# Strand pairing between a minibinder and CcmA

The starting design is an 88-residue minibinder that lays two of its β-strands against the cell shape determination protein CcmA, from an unclassified member of the Chloroflexota.

Target sequence: MAIPQGSNVRADEIIETSIGSSVSMQGILKAEGNIRIDGLFEGKIETAGNVIVGRTGAVAADIVARNVLVAGKVKGNIQAHDRLEIIASGKVLGDIEAITLYIEEGGRHHGQTRMAGDEDADQFLLEGPR

Starting binder sequence: SDEFVKFDVRAKNHKKDGRPVVDVEATLEIEKDGKVEPPQVVKFQASEAVRVRDFPGNYRLTITVTPDPDDPDKLKVRAKLEKLKKHN

In silico complex, binder last:
Amino acid sequence: MAIPQGSNVRADEIIETSIGSSVSMQGILKAEGNIRIDGLFEGKIETAGNVIVGRTGAVAADIVARNVLVAGKVKGNIQAHDRLEIIASGKVLGDIEAITLYIEEGGRHHGQTRMAGDEDADQFLLEGPR
Amino acid sequence: SDEFVKFDVRAKNHKKDGRPVVDVEATLEIEKDGKVEPPQVVKFQASEAVRVRDFPGNYRLTITVTPDPDDPDKLKVRAKLEKLKKHN
Repeated sequence: MAIPQGSNVRADEIIETSIGSSVSMQGILKAEGNIRIDGLFEGKIETAGNVIVGRTGAVAADIVARNVLVAGKVKGNIQAHDRLEIIASGKVLGDIEAITLYIEEGGRHHGQTRMAGDEDADQFLLEGPR
Repeated sequence: SDEFVKFDVRAKNHKKDGRPVVDVEATLEIEKDGKVEPPQVVKFQASEAVRVRDFPGNYRLTITVTPDPDDPDKLKVRAKLEKLKKHN
């Protein structure tokens, strides 16, 4: 499964942490950069960057990240500070929060979603829009 | 206040006059302060298209239908949900 161009995860961004499909681990993953999970992970994931759960990935964890892309399975809560995308193979069981939610047909989510709107954004018209 | 949504998109590919088309059904269910409002449902049939629908609560749904790069007889359906700023 290729990561789509133009999604919340750019194709030219570097993955600094990668958990391969044969890996099973538990714990707290705290990072600054982008993370890709293709194996089994249980616990908590927190990064300032993006998280990609690959098609073979199975994550039983709370995830806090800037953008999250789900092609595999997530059981737990997801807090995306910007965008969450669930592609056709992706499945999420748990509550999610994001500013923008993308779901491809086939992708599934069971739980509550909170949409963080643009309530915090300034109005450009009041500041001299062009 | 606590506002939550449940969102689902389903699609069924078929052909019309030899051309791929897709039936799309998207459902948005809004829960505000513990009360679940009646679900909002969008149904349409399309080939390659972009459809935008605004819902109560300042939600905007954009549904994009594009050719499937892996199957020329099918269309892919992608939904974008966002909450718009309310202008007073």

In the binder's sixth strand, V77, A79 and L81 form backbone hydrogen bonds with the target's E105, I103 and L101, respectively. Between them, binder R78 makes a salt bridge with target E85, and binder K80 rests against target T100 and Y102. The binder's first strand pairs through V5 with target T113, and its side chains reach target I103, E105, Q112 and R114. From neighbouring strands, binder E31 hydrogen-bonds to target Q112 and binder Y59 touches target M115.

All structures and effects on binding described here are computational predictions, not measurements. Each mutant is made from, and compared with, the parent sequence, meaning the best design up to that point.

## The scaffold behind the interface

The S47T mutant ranks about the same as the starting design, which remains the parent sequence. The edit adds a methyl group in a binder loop, where neither serine nor threonine keeps steady contact with CcmA.

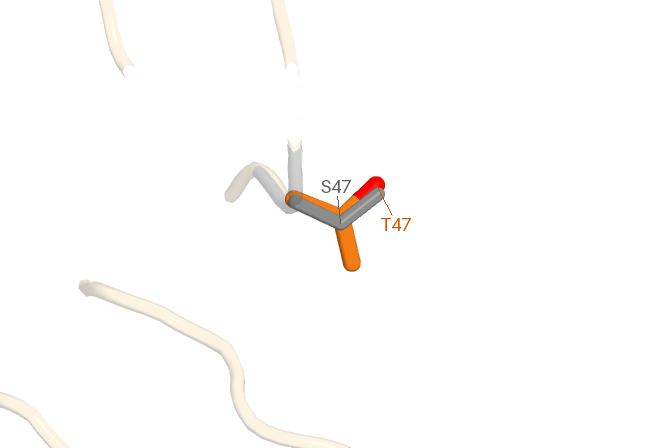
S47T, with no target residue near enough to draw; in the close-ups, old side chains are gray, new ones orange and target residues blue. Each close-up shows one of several predicted models, with close polar atoms joined by dashes; some don't hold up in repeat predictions, and the text doesn't count them.

L61V ranks better and becomes the parent sequence. Neither side chain at this position in the binder's fifth strand engages the target, but binder L81 gains a contact with target L101. Valine is smaller than leucine and well suited to β-strands, so it may help the sheet settle against CcmA indirectly.

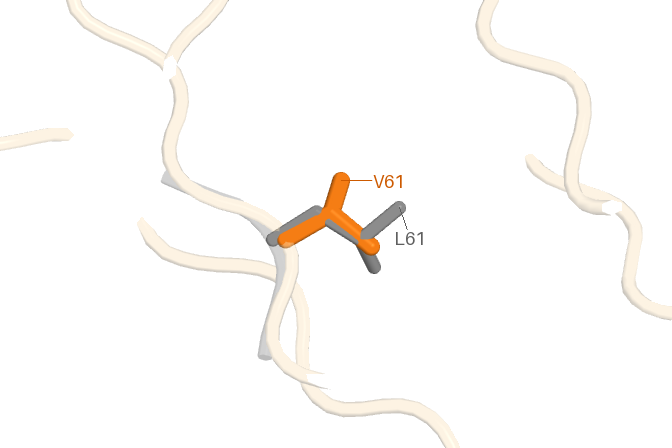
L61V, with no target residue close enough to show.

With Q40H and V42W together, the binder is predicted to bind more tightly, and both edits are carried forward. They lie in its third strand and make no lasting target contact before or after. The contacts do not explain the gain, and neither edit can be credited alone.

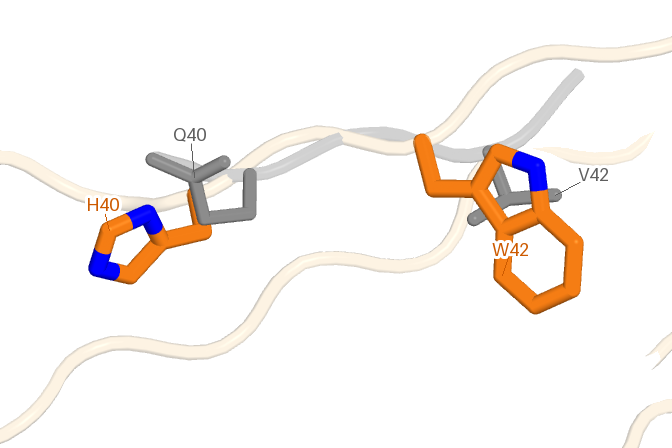
Q40H and V42W, with no target residue in drawing range.

## The sixth strand and its surroundings

The mutant carrying A79S and E82Q ranks far worse and is set aside. Binder S79 keeps the backbone pairing with target I103 and adds a side-chain hydrogen bond to that residue's backbone. Binder Q82 settles against target T100, whereas the glutamate only grazed target I99 and M115. Nearby, binder K80 gains a hydrogen bond to target Y102, while binder R78 loses contact with target E104. Extra hydrogen bonds evidently do not guarantee a better interface.

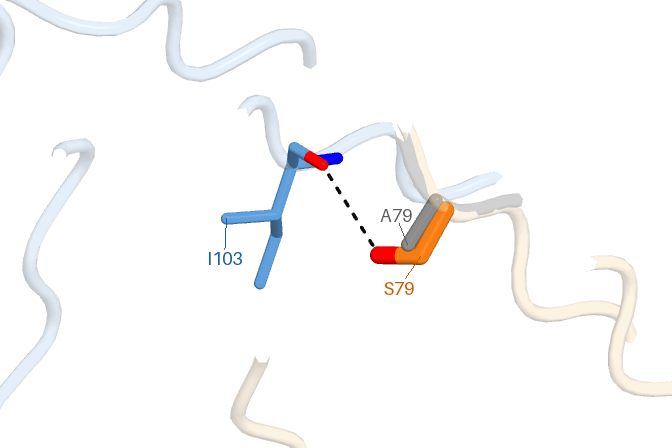
A79S beside target I103, with the old binder laid onto the new pose.

Pairing E37S with E82Q leaves the ranking essentially unchanged, and the parent sequence stays. Binder position 37 is in a loop with no steady target contact, and Q82 only brushes target I99, T100 and M115. Since E82Q is tolerated here, A79S is the likelier cause of the previous loss. A hydroxyl may be costly to accommodate beside paired backbones and the nonpolar target I103.

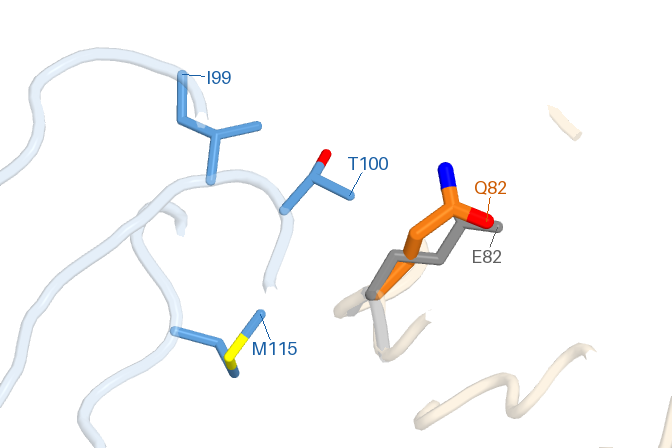
E82Q near target I99, T100 and M115, with the old binder laid onto the new pose.

R78N, on its own, is predicted to bind far more weakly. The binder's arginine forms a salt bridge with target E85 and lies along target Y102 and E104. Short, neutral asparagine loses the bridge and only skims target Y102, I103 and E104. This acidic and aromatic patch appears to favor both the reach and the positive charge of arginine.

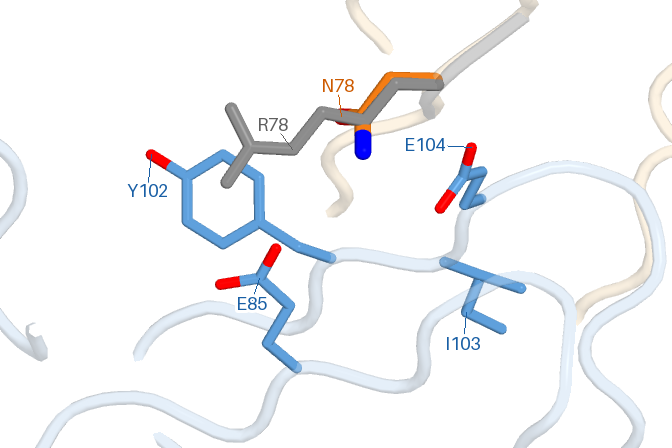
R78N with target E85, Y102, I103 and E104.

Combining E3D with L81N ranks far worse, and the mutant has no reliable predicted placement on CcmA. In the parent sequence, binder E3 has only marginal contact with target T113 and R114, while binder L81 pairs with the backbone of target L101 and nestles against the L101 and M115 side chains. A polar amide in that hydrophobic spot is the more plausible culprit, although the edits are not separated.

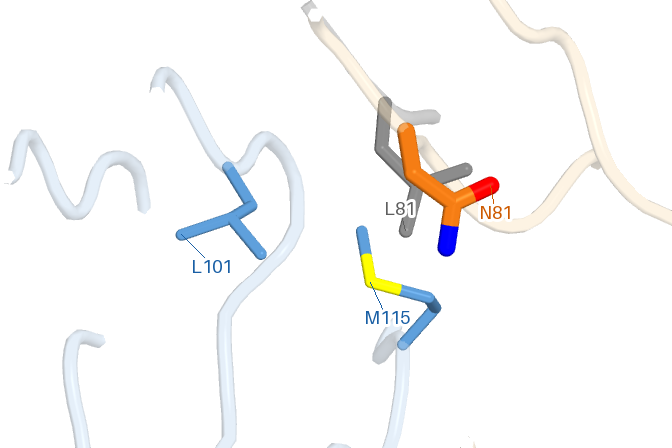
L81N near target L101 and M115, with the mutant laid onto the earlier design's pose.

A11G with E82Q ranks level with the parent sequence and is not adopted. In the binder's first strand, A11 rests against target E105, and glycine keeps only a trace of that contact. Binder Q82 again brushes target I99, T100 and M115. Neither the alanine's methyl group nor the glutamate's charge seems essential.

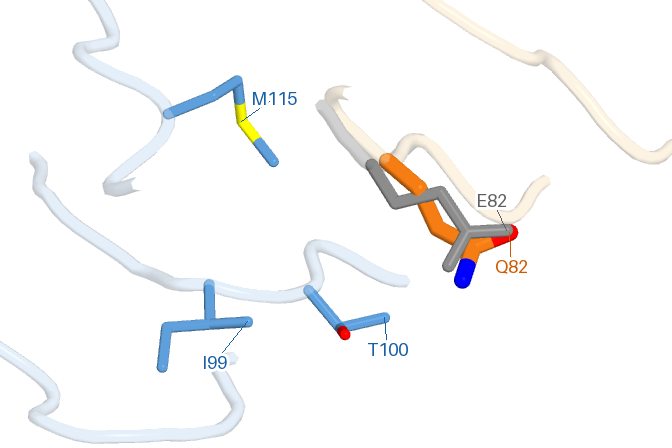
E82Q alongside target I99, T100 and M115.

The E3G and L81P mutant ranks far worse, with no dependable binding pose. Glycine removes a binder side chain that scarcely meets the target. Proline lacks the backbone NH used in strand pairing and fits poorly in a β-strand, so it probably disrupts the link to target L101, though E3G may contribute.

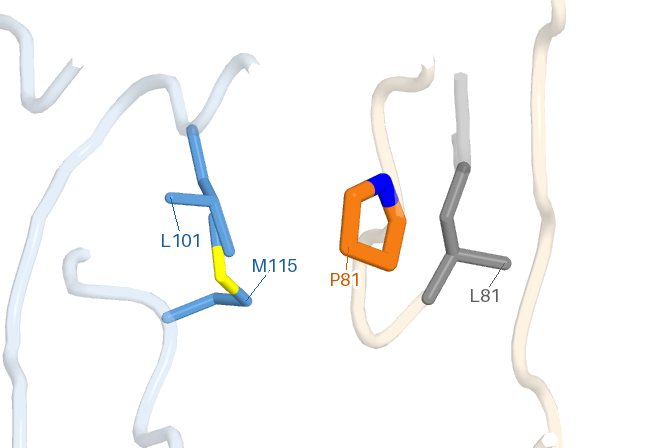
L81P with target L101 and M115.

## The first strand and its target neighbours

A11E is predicted to bind far more weakly than the parent sequence. The new binder glutamate still touches target E105, but now brings one negative charge close to another, and binder R78 loses its contact with target E104. Repulsion, perhaps with crowding, is the likely reason, which fits the tolerance of small, neutral glycine at this position.

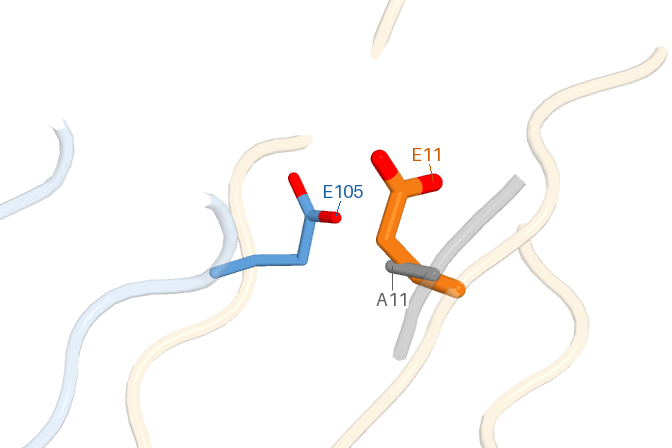
A11E next to target E105.

The mutant with E3D and V61L ranks worse. Binder D3 grazes target T113 and R114 just as the glutamate does, and position 61 stays out of contact. V61L undoes an earlier gain, which makes it the natural suspect, although a cost from E3D cannot be excluded. Because this mutant carries E3D and still docks, L81N looks more clearly responsible for the earlier loss of the pose.

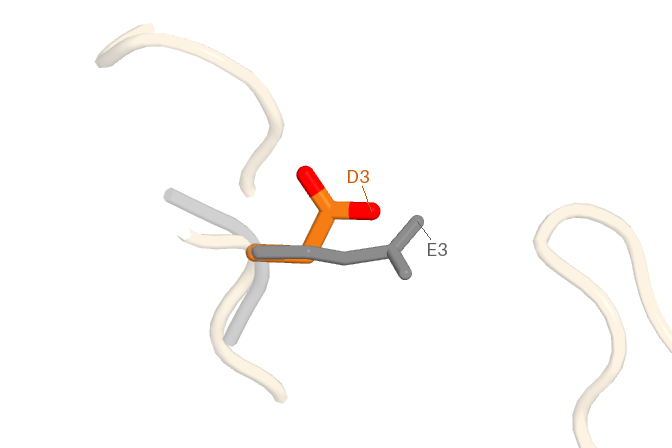
E3D, with no target residue near enough to appear.

## The surface around target L101, Y102 and M115

K80D together with L81K ranks far worse, and no trustworthy pose emerges. In the parent sequence, binder K80 lies across target T100 and Y102, while binder L81 covers target L101 and M115. The edits put a short acid in place of the long lysine and a charge on the hydrophobic patch. Either could be damaging, and their effects cannot be told apart.

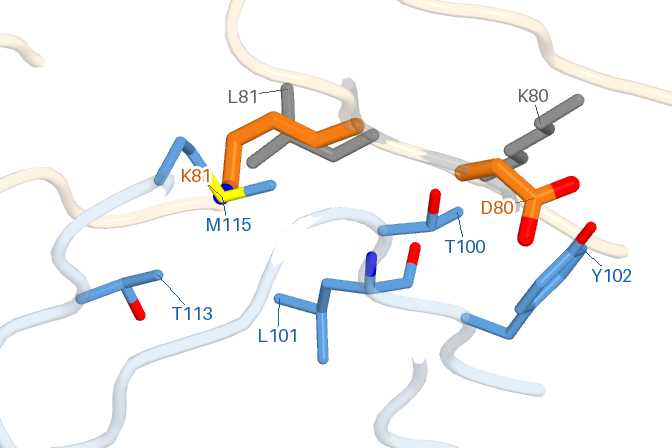
L81K and K80D near target T100, L101, Y102, T113 and M115, with the mutant laid onto the earlier design's pose.

For L81I the ranking hardly moves, so leucine stays. Isoleucine preserves the backbone hydrogen bond with target L101 and the side-chain contacts with target L101 and M115. An aliphatic residue of the same size seems to serve equally well, despite its different branching.

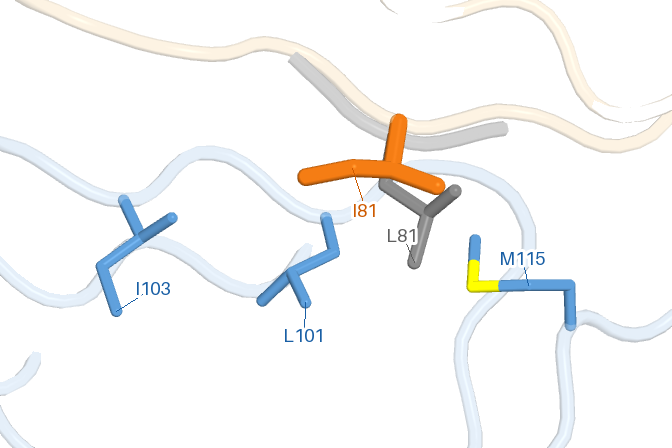
L81I with target L101, I103 and M115.

Y59D combined with R78F ranks far worse, and the binder shifts on the target. Binder D59 loses the tyrosine's contact with target M115. Binder F78 holds none of the arginine's contacts with target E85, Y102 and E104. The result agrees with R78N in pointing to a need for arginine's charge and reach, but the loss of Y59 may share the blame.

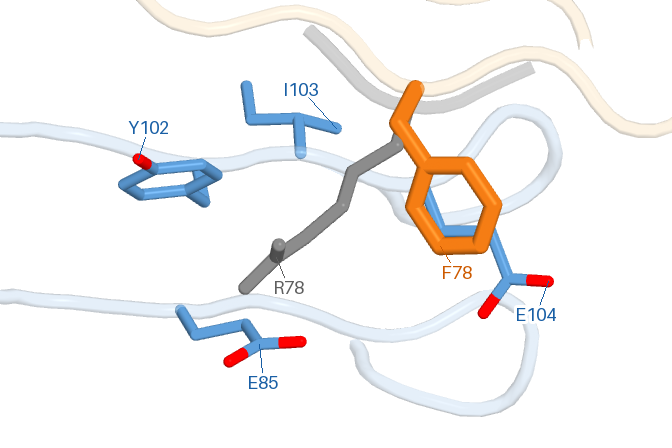
R78F with target E85, Y102, I103 and E104.

The single edit L81F is predicted to bind more weakly. Phenylalanine retains the backbone pairing and still meets target L101 and M115, so no missing contact accounts for the decline. Given that isoleucine is tolerated, the rigid ring is probably too bulky or the wrong shape for this site.

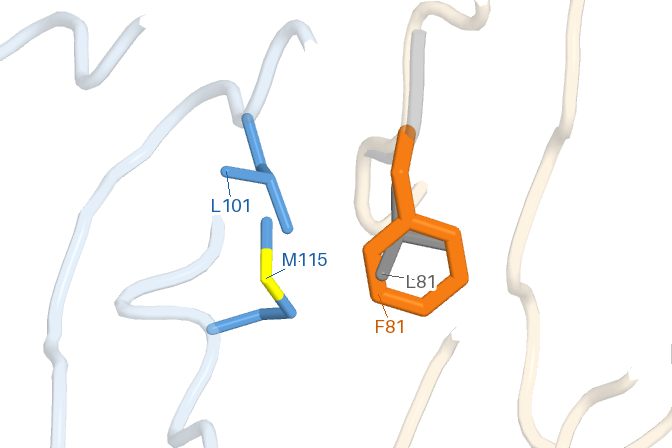
L81F against target L101 and M115.

## The rim and outlying positions

R10K with E31D makes no appreciable difference to the ranking, and neither edit is kept. Binder R10 sits near the like-charged target R108, whereas lysine only brushes target E105. The shorter binder D31 gives up the hydrogen bond to target Q112 and retains just a slight contact. Either both interactions matter little, or relief from repulsion offsets the lost bond.

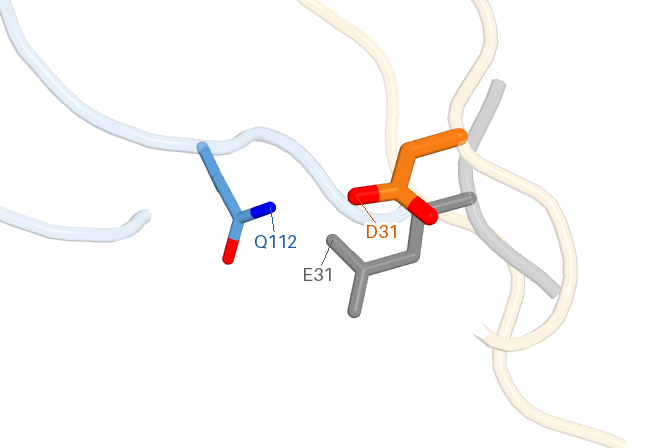
E31D beside target Q112.

The V21A and Q45E mutant also ranks about the same, leaving the parent sequence in place. These positions, in the binder's second and third strands, have no steady target contact in either form, consistent with the lack of effect.

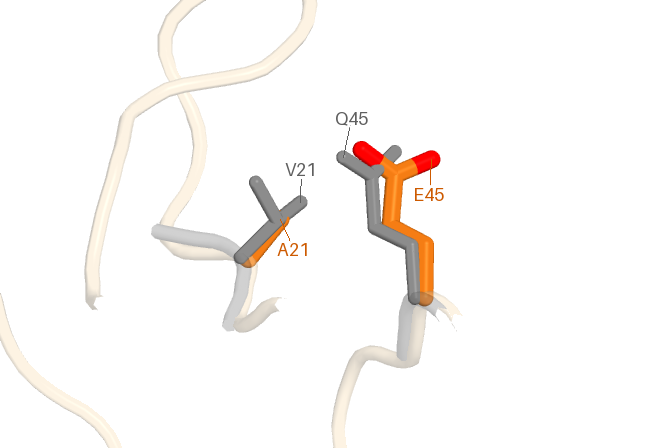
V21A and Q45E, with no target residue close enough to draw.

## What CcmA asks of a binder

The best design overall carries Q40H, V42W and L61V. It ranks far better than the starting design, and its interface is predicted with confidence.

Final binder sequence: SDEFVKFDVRAKNHKKDGRPVVDVEATLEIEKDGKVEPPHVWKFQASEAVRVRDFPGNYRVTITVTPDPDDPDKLKVRAKLEKLKKHN

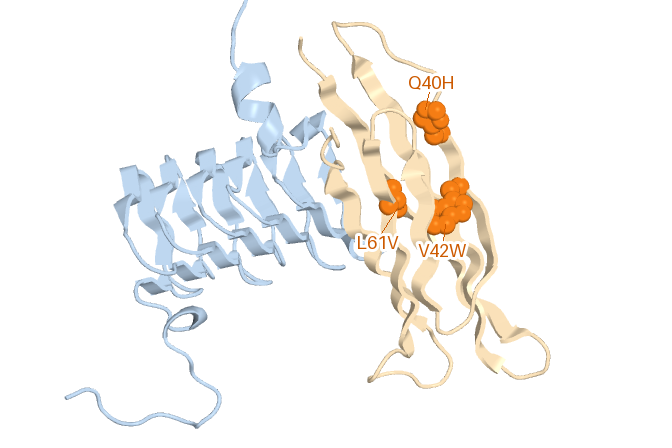
The final complex, with the target pale blue, the binder pale orange and the side chains that differ from the start as orange spheres.

The predictions favor a binder that pairs backbone to backbone with target L101, I103 and E105 along one strand and with target T113 along another. Binder position 78 does best with arginine, long and positive enough to lie over target Y102 and E104 and reach target E85. Position 81 suits a medium-sized aliphatic residue, leucine or isoleucine, against target L101 and M115. Position 11, beside target E105, should be small and uncharged. Alanine appears preferable to serine at 79, and Y59 and K80 are prudent to keep, though none of these three is changed in isolation.

The predictions argue against an acid at binder position 11, loss of the arginine at 78 and an aromatic ring at 81. Polar residues, charges and proline at 81 also look harmful, on the evidence of paired edits. Binder positions 10, 31 and 82 seem to accept conservative changes. The modelled gains all come from residues without steady target contact, V61 and the H40 and W42 pair, which suggests that the sheet supporting the interface deserves as much attention as the side chains that touch CcmA.